Engineer: The target is a nuclear transport factor 2 family protein from uncultured Tateyamaria sp.: MWRGLPFKLAHCMTLELQPIFDAWGEPDAATRAALVTPALSENFYYADPHAPHPYQGVSAFLDFLTVFAERVPDAAAKIVATSRHNTHARVTLDLTRDGAPMARVQYFIDHDINGKLTRMVGFMGTEDTA

The starting antibody Fv is: VH: EVQLVQSGAEVKKPGASVKVSCKASGYTSKNINMHWVRQAPGQGLEWIGYIDPDYGYTTYARKFQGRVTMTADTSTSTVYMELSSLRSEDTAVYYCARSDDIILDALAYWGQGTLVTVSS VL: DVQVTQSPSSLSASVGDRVTITCRSSQSLSQYPIFKNLSWYLHKPGKAPQLLIYEASNRASGVPDRFSGSGSGTDFTLTISSLQPEDFATYYCQQSLQGTLTFGQGTKVEIK

Where do they meet?

Analyst: HC and LC mark the antibody's heavy and light chains, each numbered sequentially; unprefixed residues are the target's. HC CDR3 lies against a helix bearing Phe64, Val67 and Arg71, while HC CDR2 meets the loop around His53. LC CDR1 spans His50, Phe68, Met102 and Met124. All structures and binding effects here come from computation rather than experiment.

Engineer: What does the first step, LC Q98Y, do?

Analyst: It is expected to give a weaker binder. LC Gln98, in CDR3, rests against Pro49, whereas the tyrosine cannot be placed reliably. The ring may be too bulky beside this loop.

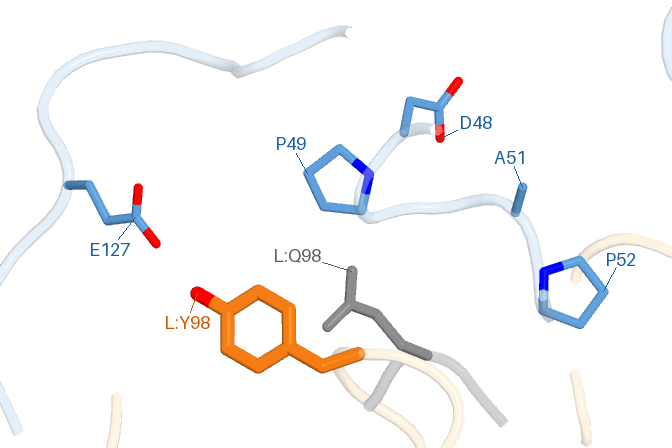
LC Q98Y near Pro49 and Pro52, with the old side chain gray, the new one orange and target residues blue. Each close-up shows one of several predicted models, with close polar atoms joined by dashes; the discussion ignores those that don't recur across predictions.

Engineer: And HC I103T?

Analyst: This too is expected to bind more weakly. HC Ile103 lies against Phe64 and Val67, and threonine's position is uncertain. A smaller, more polar side chain probably covers that hydrophobic patch poorly.

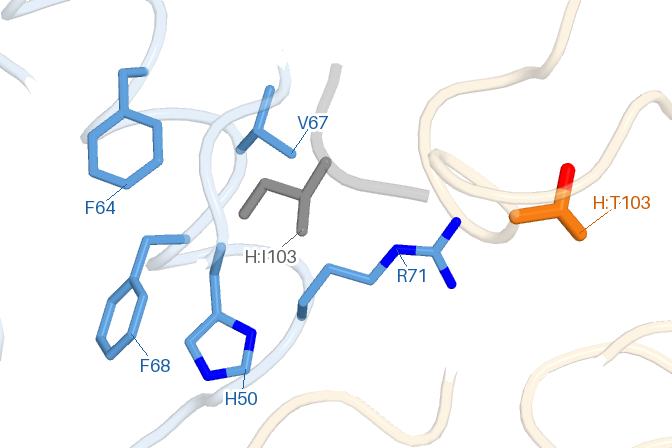
HC I103T, laid onto the reference pose, beside Phe64, Val67 and Phe68.

Engineer: What about HC D100L?

Analyst: The variant is expected to be a much stronger binder and becomes the reference, the design that subsequent edits build on. Both aspartate and leucine only graze Arg71, though HC Tyr55 gains a hydrogen bond to the Gln56 backbone. The direct contacts don't explain so large a gain; removing a charge may help HC CDR3 settle.

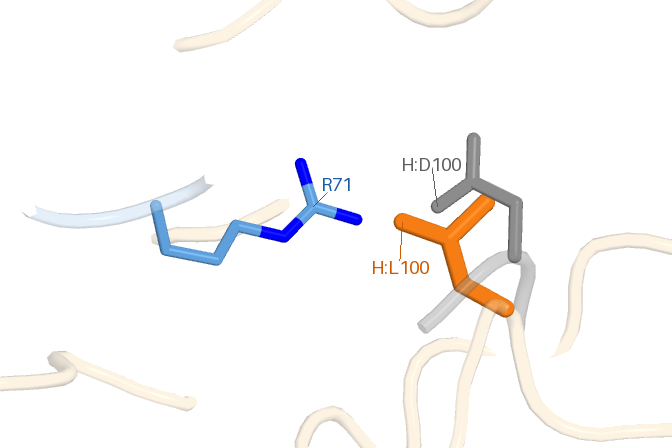
HC D100L beside Arg71.

Engineer: How does LC Q98L compare with that reference?

Analyst: A weaker binder is expected. In the reference, LC Gln98 touches Pro49 and hydrogen-bonds to its backbone. Leucine cannot form that bond and keeps no lasting contact, while LC Ile34 loses Ala103. Together with the tyrosine result, this suggests that a slender polar side chain fits here.

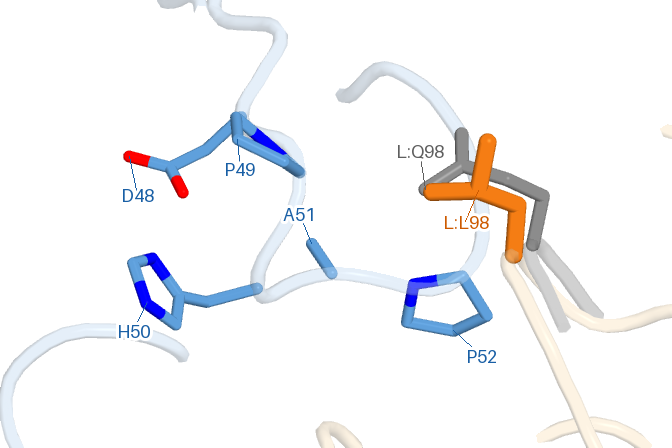
LC Q98L near Pro49, His50 and Pro52.

Engineer: What happens with HC Y57S?

Analyst: Predicted binding weakens. The HC Tyr57 ring lies against His53 and Pro54, but serine hardly reaches His53, and LC Ile34 again loses Ala103. Serine seems too short to cover this stretch of the target loop.

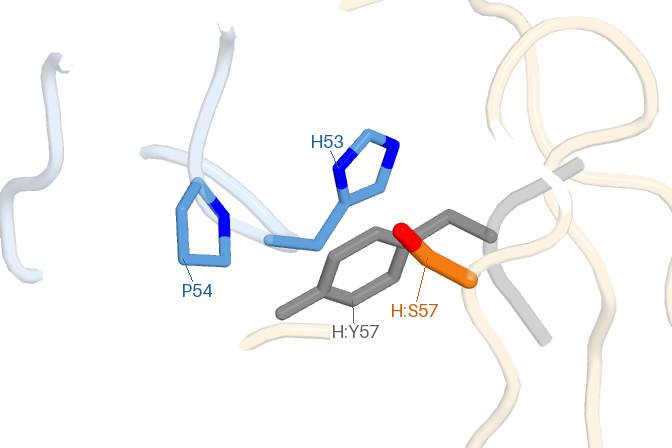
HC Y57S beside His53 and Pro54.

Engineer: And LC I34N?

Analyst: That is expected to be a far weaker binder. LC Ile34 nestles among His50, Phe68, Met102 and Ala103, while asparagine has no dependable placement. Its amide would probably shed water in this largely nonpolar spot without finding good hydrogen-bond partners.

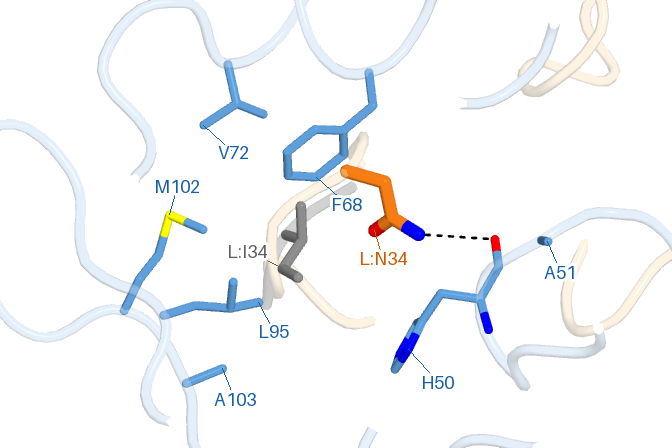
LC I34N among His50, Phe68, Met102 and Ala103.

Engineer: How does HC I102P fare?

Analyst: It is expected to be a weaker binder. HC Ile102 contacts target Tyr55, Asp63, Phe64 and Val67. Proline retains the backbone hydrogen bond to target Tyr55, but packs only against Val67. A new salt bridge from LC Glu55 to Arg71 apparently does not make up the loss.

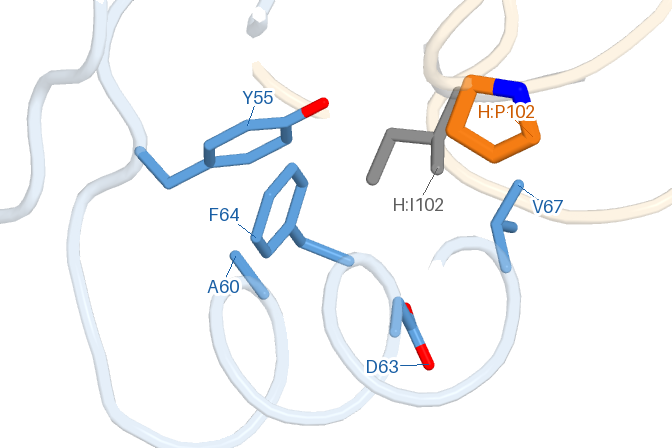
HC I102P near target Tyr55, Asp63, Phe64 and Val67.

Engineer: What does HC D101Q do?

Analyst: Expect a much weaker binder. HC Asp101 sits against Val67 and forms a salt bridge with Arg71. Glutamine is neutral, and its pose is unresolved, so losing the charge pair is the likely cause.

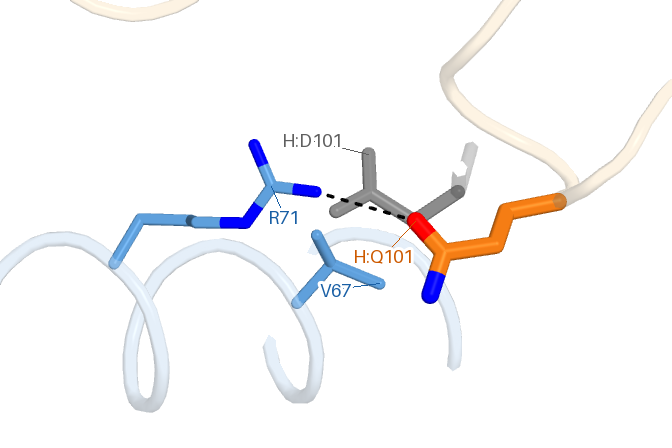
HC D101Q beside Val67 and Arg71.

Engineer: And LC F35H?

Analyst: Predicted binding falls sharply. LC Phe35 touches His50, Phe68, Arg71 and Val72, whereas histidine only brushes His50. LC Pro33 picks up Met102 and LC Ile34 trades Ala103 for Val72, but LC Gln98 loses its hold on Pro49. The smaller, more polar ring seems to fill the space poorly and shift its neighbours.

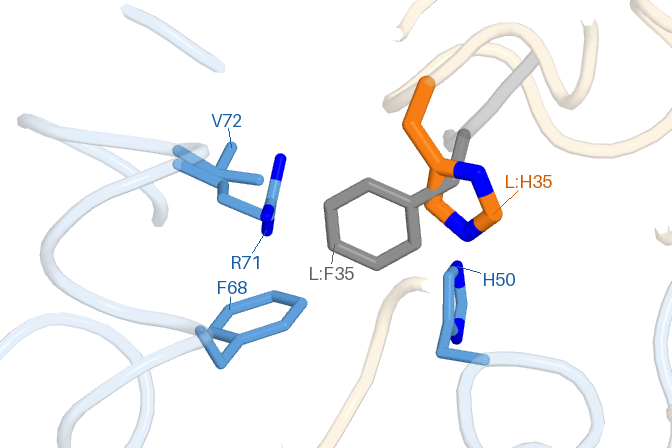
LC F35H among His50, Phe68, Arg71 and Val72.

Engineer: What about LC G99S?

Analyst: This step is expected to yield a weaker binder. Either residue just skims Pro52, but with serine the adjacent LC Gln98 loses its hydrogen bond to the Pro49 backbone. Glycine may allow a loop shape that supports that bond.

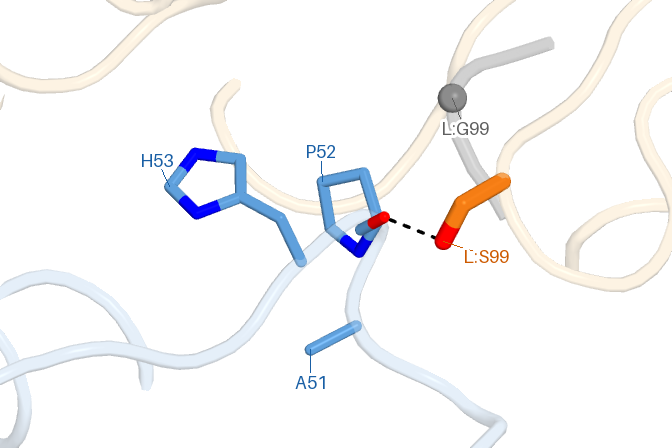
LC G99S near Ala51, Pro52 and His53.

Engineer: What follows from HC Y55D?

Analyst: A stronger binder is expected, so the edit joins HC D100L in the reference. HC Tyr55 contacts target His53, Tyr55, Gln56 and Ala60, and hydrogen-bonds to the Gln56 backbone. Aspartate only grazes target His53 and Tyr55, and HC Asn33 loses a hydrogen bond to His53. These losses leave the improvement unexplained.

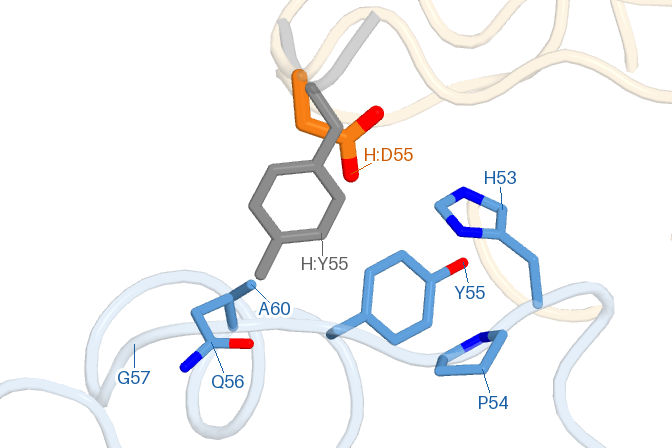
HC Y55D near target His53, Tyr55, Gln56 and Ala60.

Engineer: And HC D105Q?

Analyst: It is expected to be a stronger binder and becomes the reference. HC Asp105, in CDR3, scarcely reaches Pro52, while glutamine rests against it. A longer, uncharged side chain plausibly suits the nonpolar proline ring better.

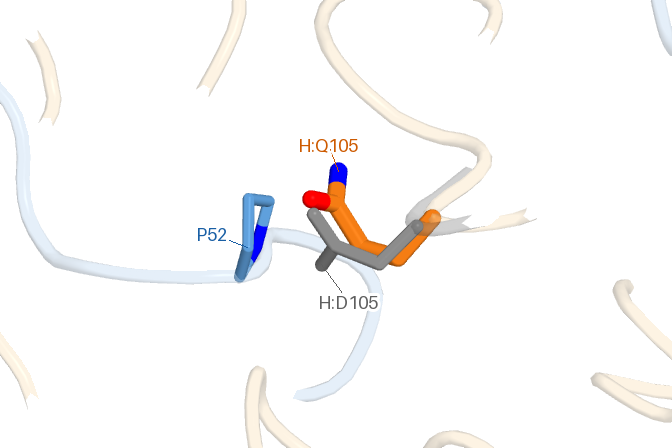
HC D105Q beside Pro52.

Engineer: How does LC G99F compare?

Analyst: The prediction is a weaker binder. Where glycine skims Pro52, phenylalanine presses on His50, Ala51 and Pro52. Elsewhere HC Lys30 gains a salt bridge to Asp63, HC Asn31 moves from target Tyr55 to Val67, HC Ile102 trades Asp63 for Pro52, and HC Gln105 loses Pro52. The rearrangement may cost more than it adds; as with serine, a side chain here seems disruptive.

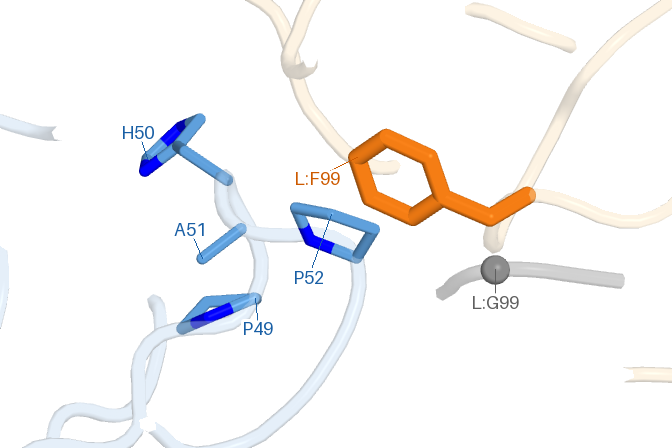
LC G99F near His50, Ala51 and Pro52.

Engineer: What does HC I102P do in the current reference?

Analyst: Here it is expected to be a far weaker binder. Isoleucine's packing against target Tyr55, Asp63, Phe64 and Val67 again shrinks to Val67, although proline gains a backbone hydrogen bond to target Tyr55. HC Asn31 also loses target Tyr55 and HC Ile103 loses Phe68, which may explain the larger penalty.

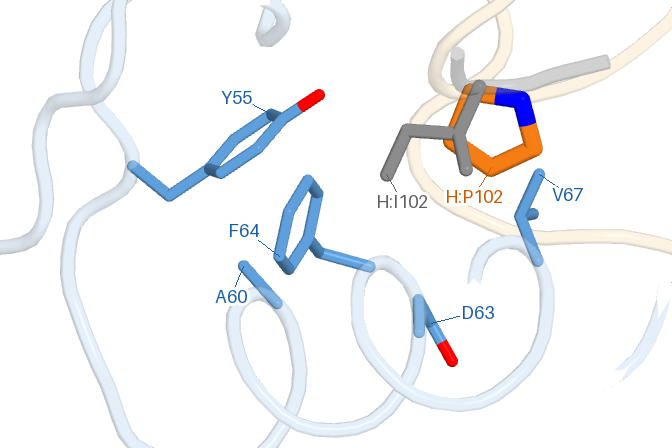
HC I102P beside target Tyr55, Asp63, Phe64 and Val67.

Engineer: And HC Y57F?

Analyst: It is expected to be a comparable binder, and the reference keeps tyrosine. Both rings lie against His53 and Pro54. Set beside the serine result, this suggests that the ring matters and the hydroxyl adds little.

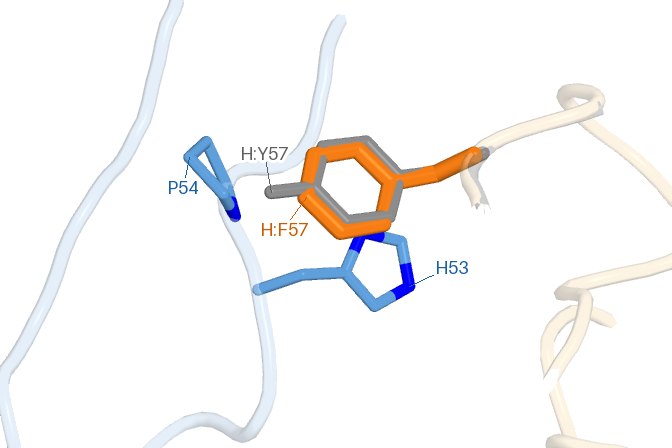
HC Y57F beside His53 and Pro54.

Engineer: What about LC Q31Y?

Analyst: Predicted binding is essentially unchanged, so the reference stands. LC Gln31, in CDR1, only brushes Met124, and tyrosine makes fuller contact with it. That contact may be too peripheral to matter.

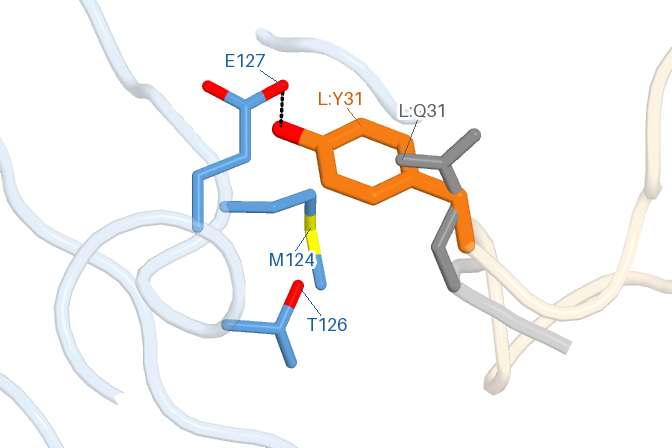
LC Q31Y near Met124, Thr126 and Glu127.

Engineer: Which design comes out best overall?

Analyst: The one carrying HC Y55D+D100L+D105Q, which is expected to be a much stronger binder than the start and has a confidently predicted interface. Its sequence is: VH: EVQLVQSGAEVKKPGASVKVSCKASGYTSKNINMHWVRQAPGQGLEWIGYIDPDDGYTTYARKFQGRVTMTADTSTSTVYMELSSLRSEDTAVYYCARSLDIILQALAYWGQGTLVTVSS VL: DVQVTQSPSSLSASVGDRVTITCRSSQSLSQYPIFKNLSWYLHKPGKAPQLLIYEASNRASGVPDRFSGSGSGTDFTLTISSLQPEDFATYYCQQSLQGTLTFGQGTKVEIK

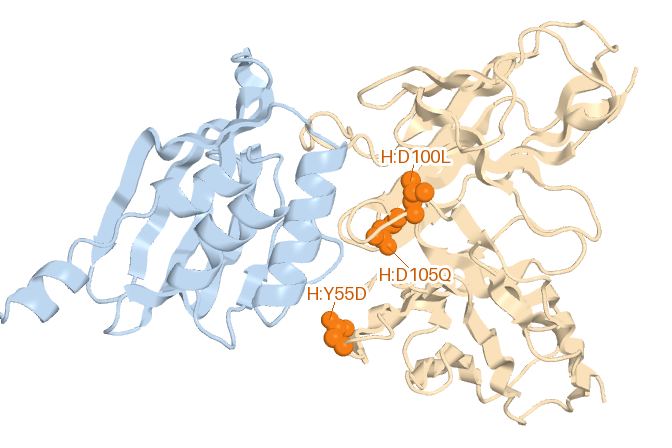
The whole final complex, target pale blue and binder pale orange, with the HC Y55D+D100L+D105Q side chains as orange spheres.

Engineer: So what does this target want from a binder?

Analyst: The predictions favor hydrophobic cover for the helix and its surroundings: isoleucines at HC 102 and 103 over Phe64 and Val67, with LC Ile34 and LC Phe35 around His50 and Phe68. Beside them, HC Asp101 supplies a negative charge for Arg71.

Along the target loop, they favor an aromatic ring at HC 57 and glutamines at HC 105 and LC 98, with glycine at LC 99. HC Tyr50 and HC Asp52 hydrogen-bond to this loop, though no edit tests them. Leucine at HC 100 and aspartate at HC 55 are preferred for reasons the contacts leave unclear.

The predictions argue against polar replacements at the hydrophobic positions, proline at HC 102 and removing the charge at HC 101. They also caution against judging an edit by added contact alone, since larger rings at LC 31 and LC 99 touch more of the target without improving expected binding.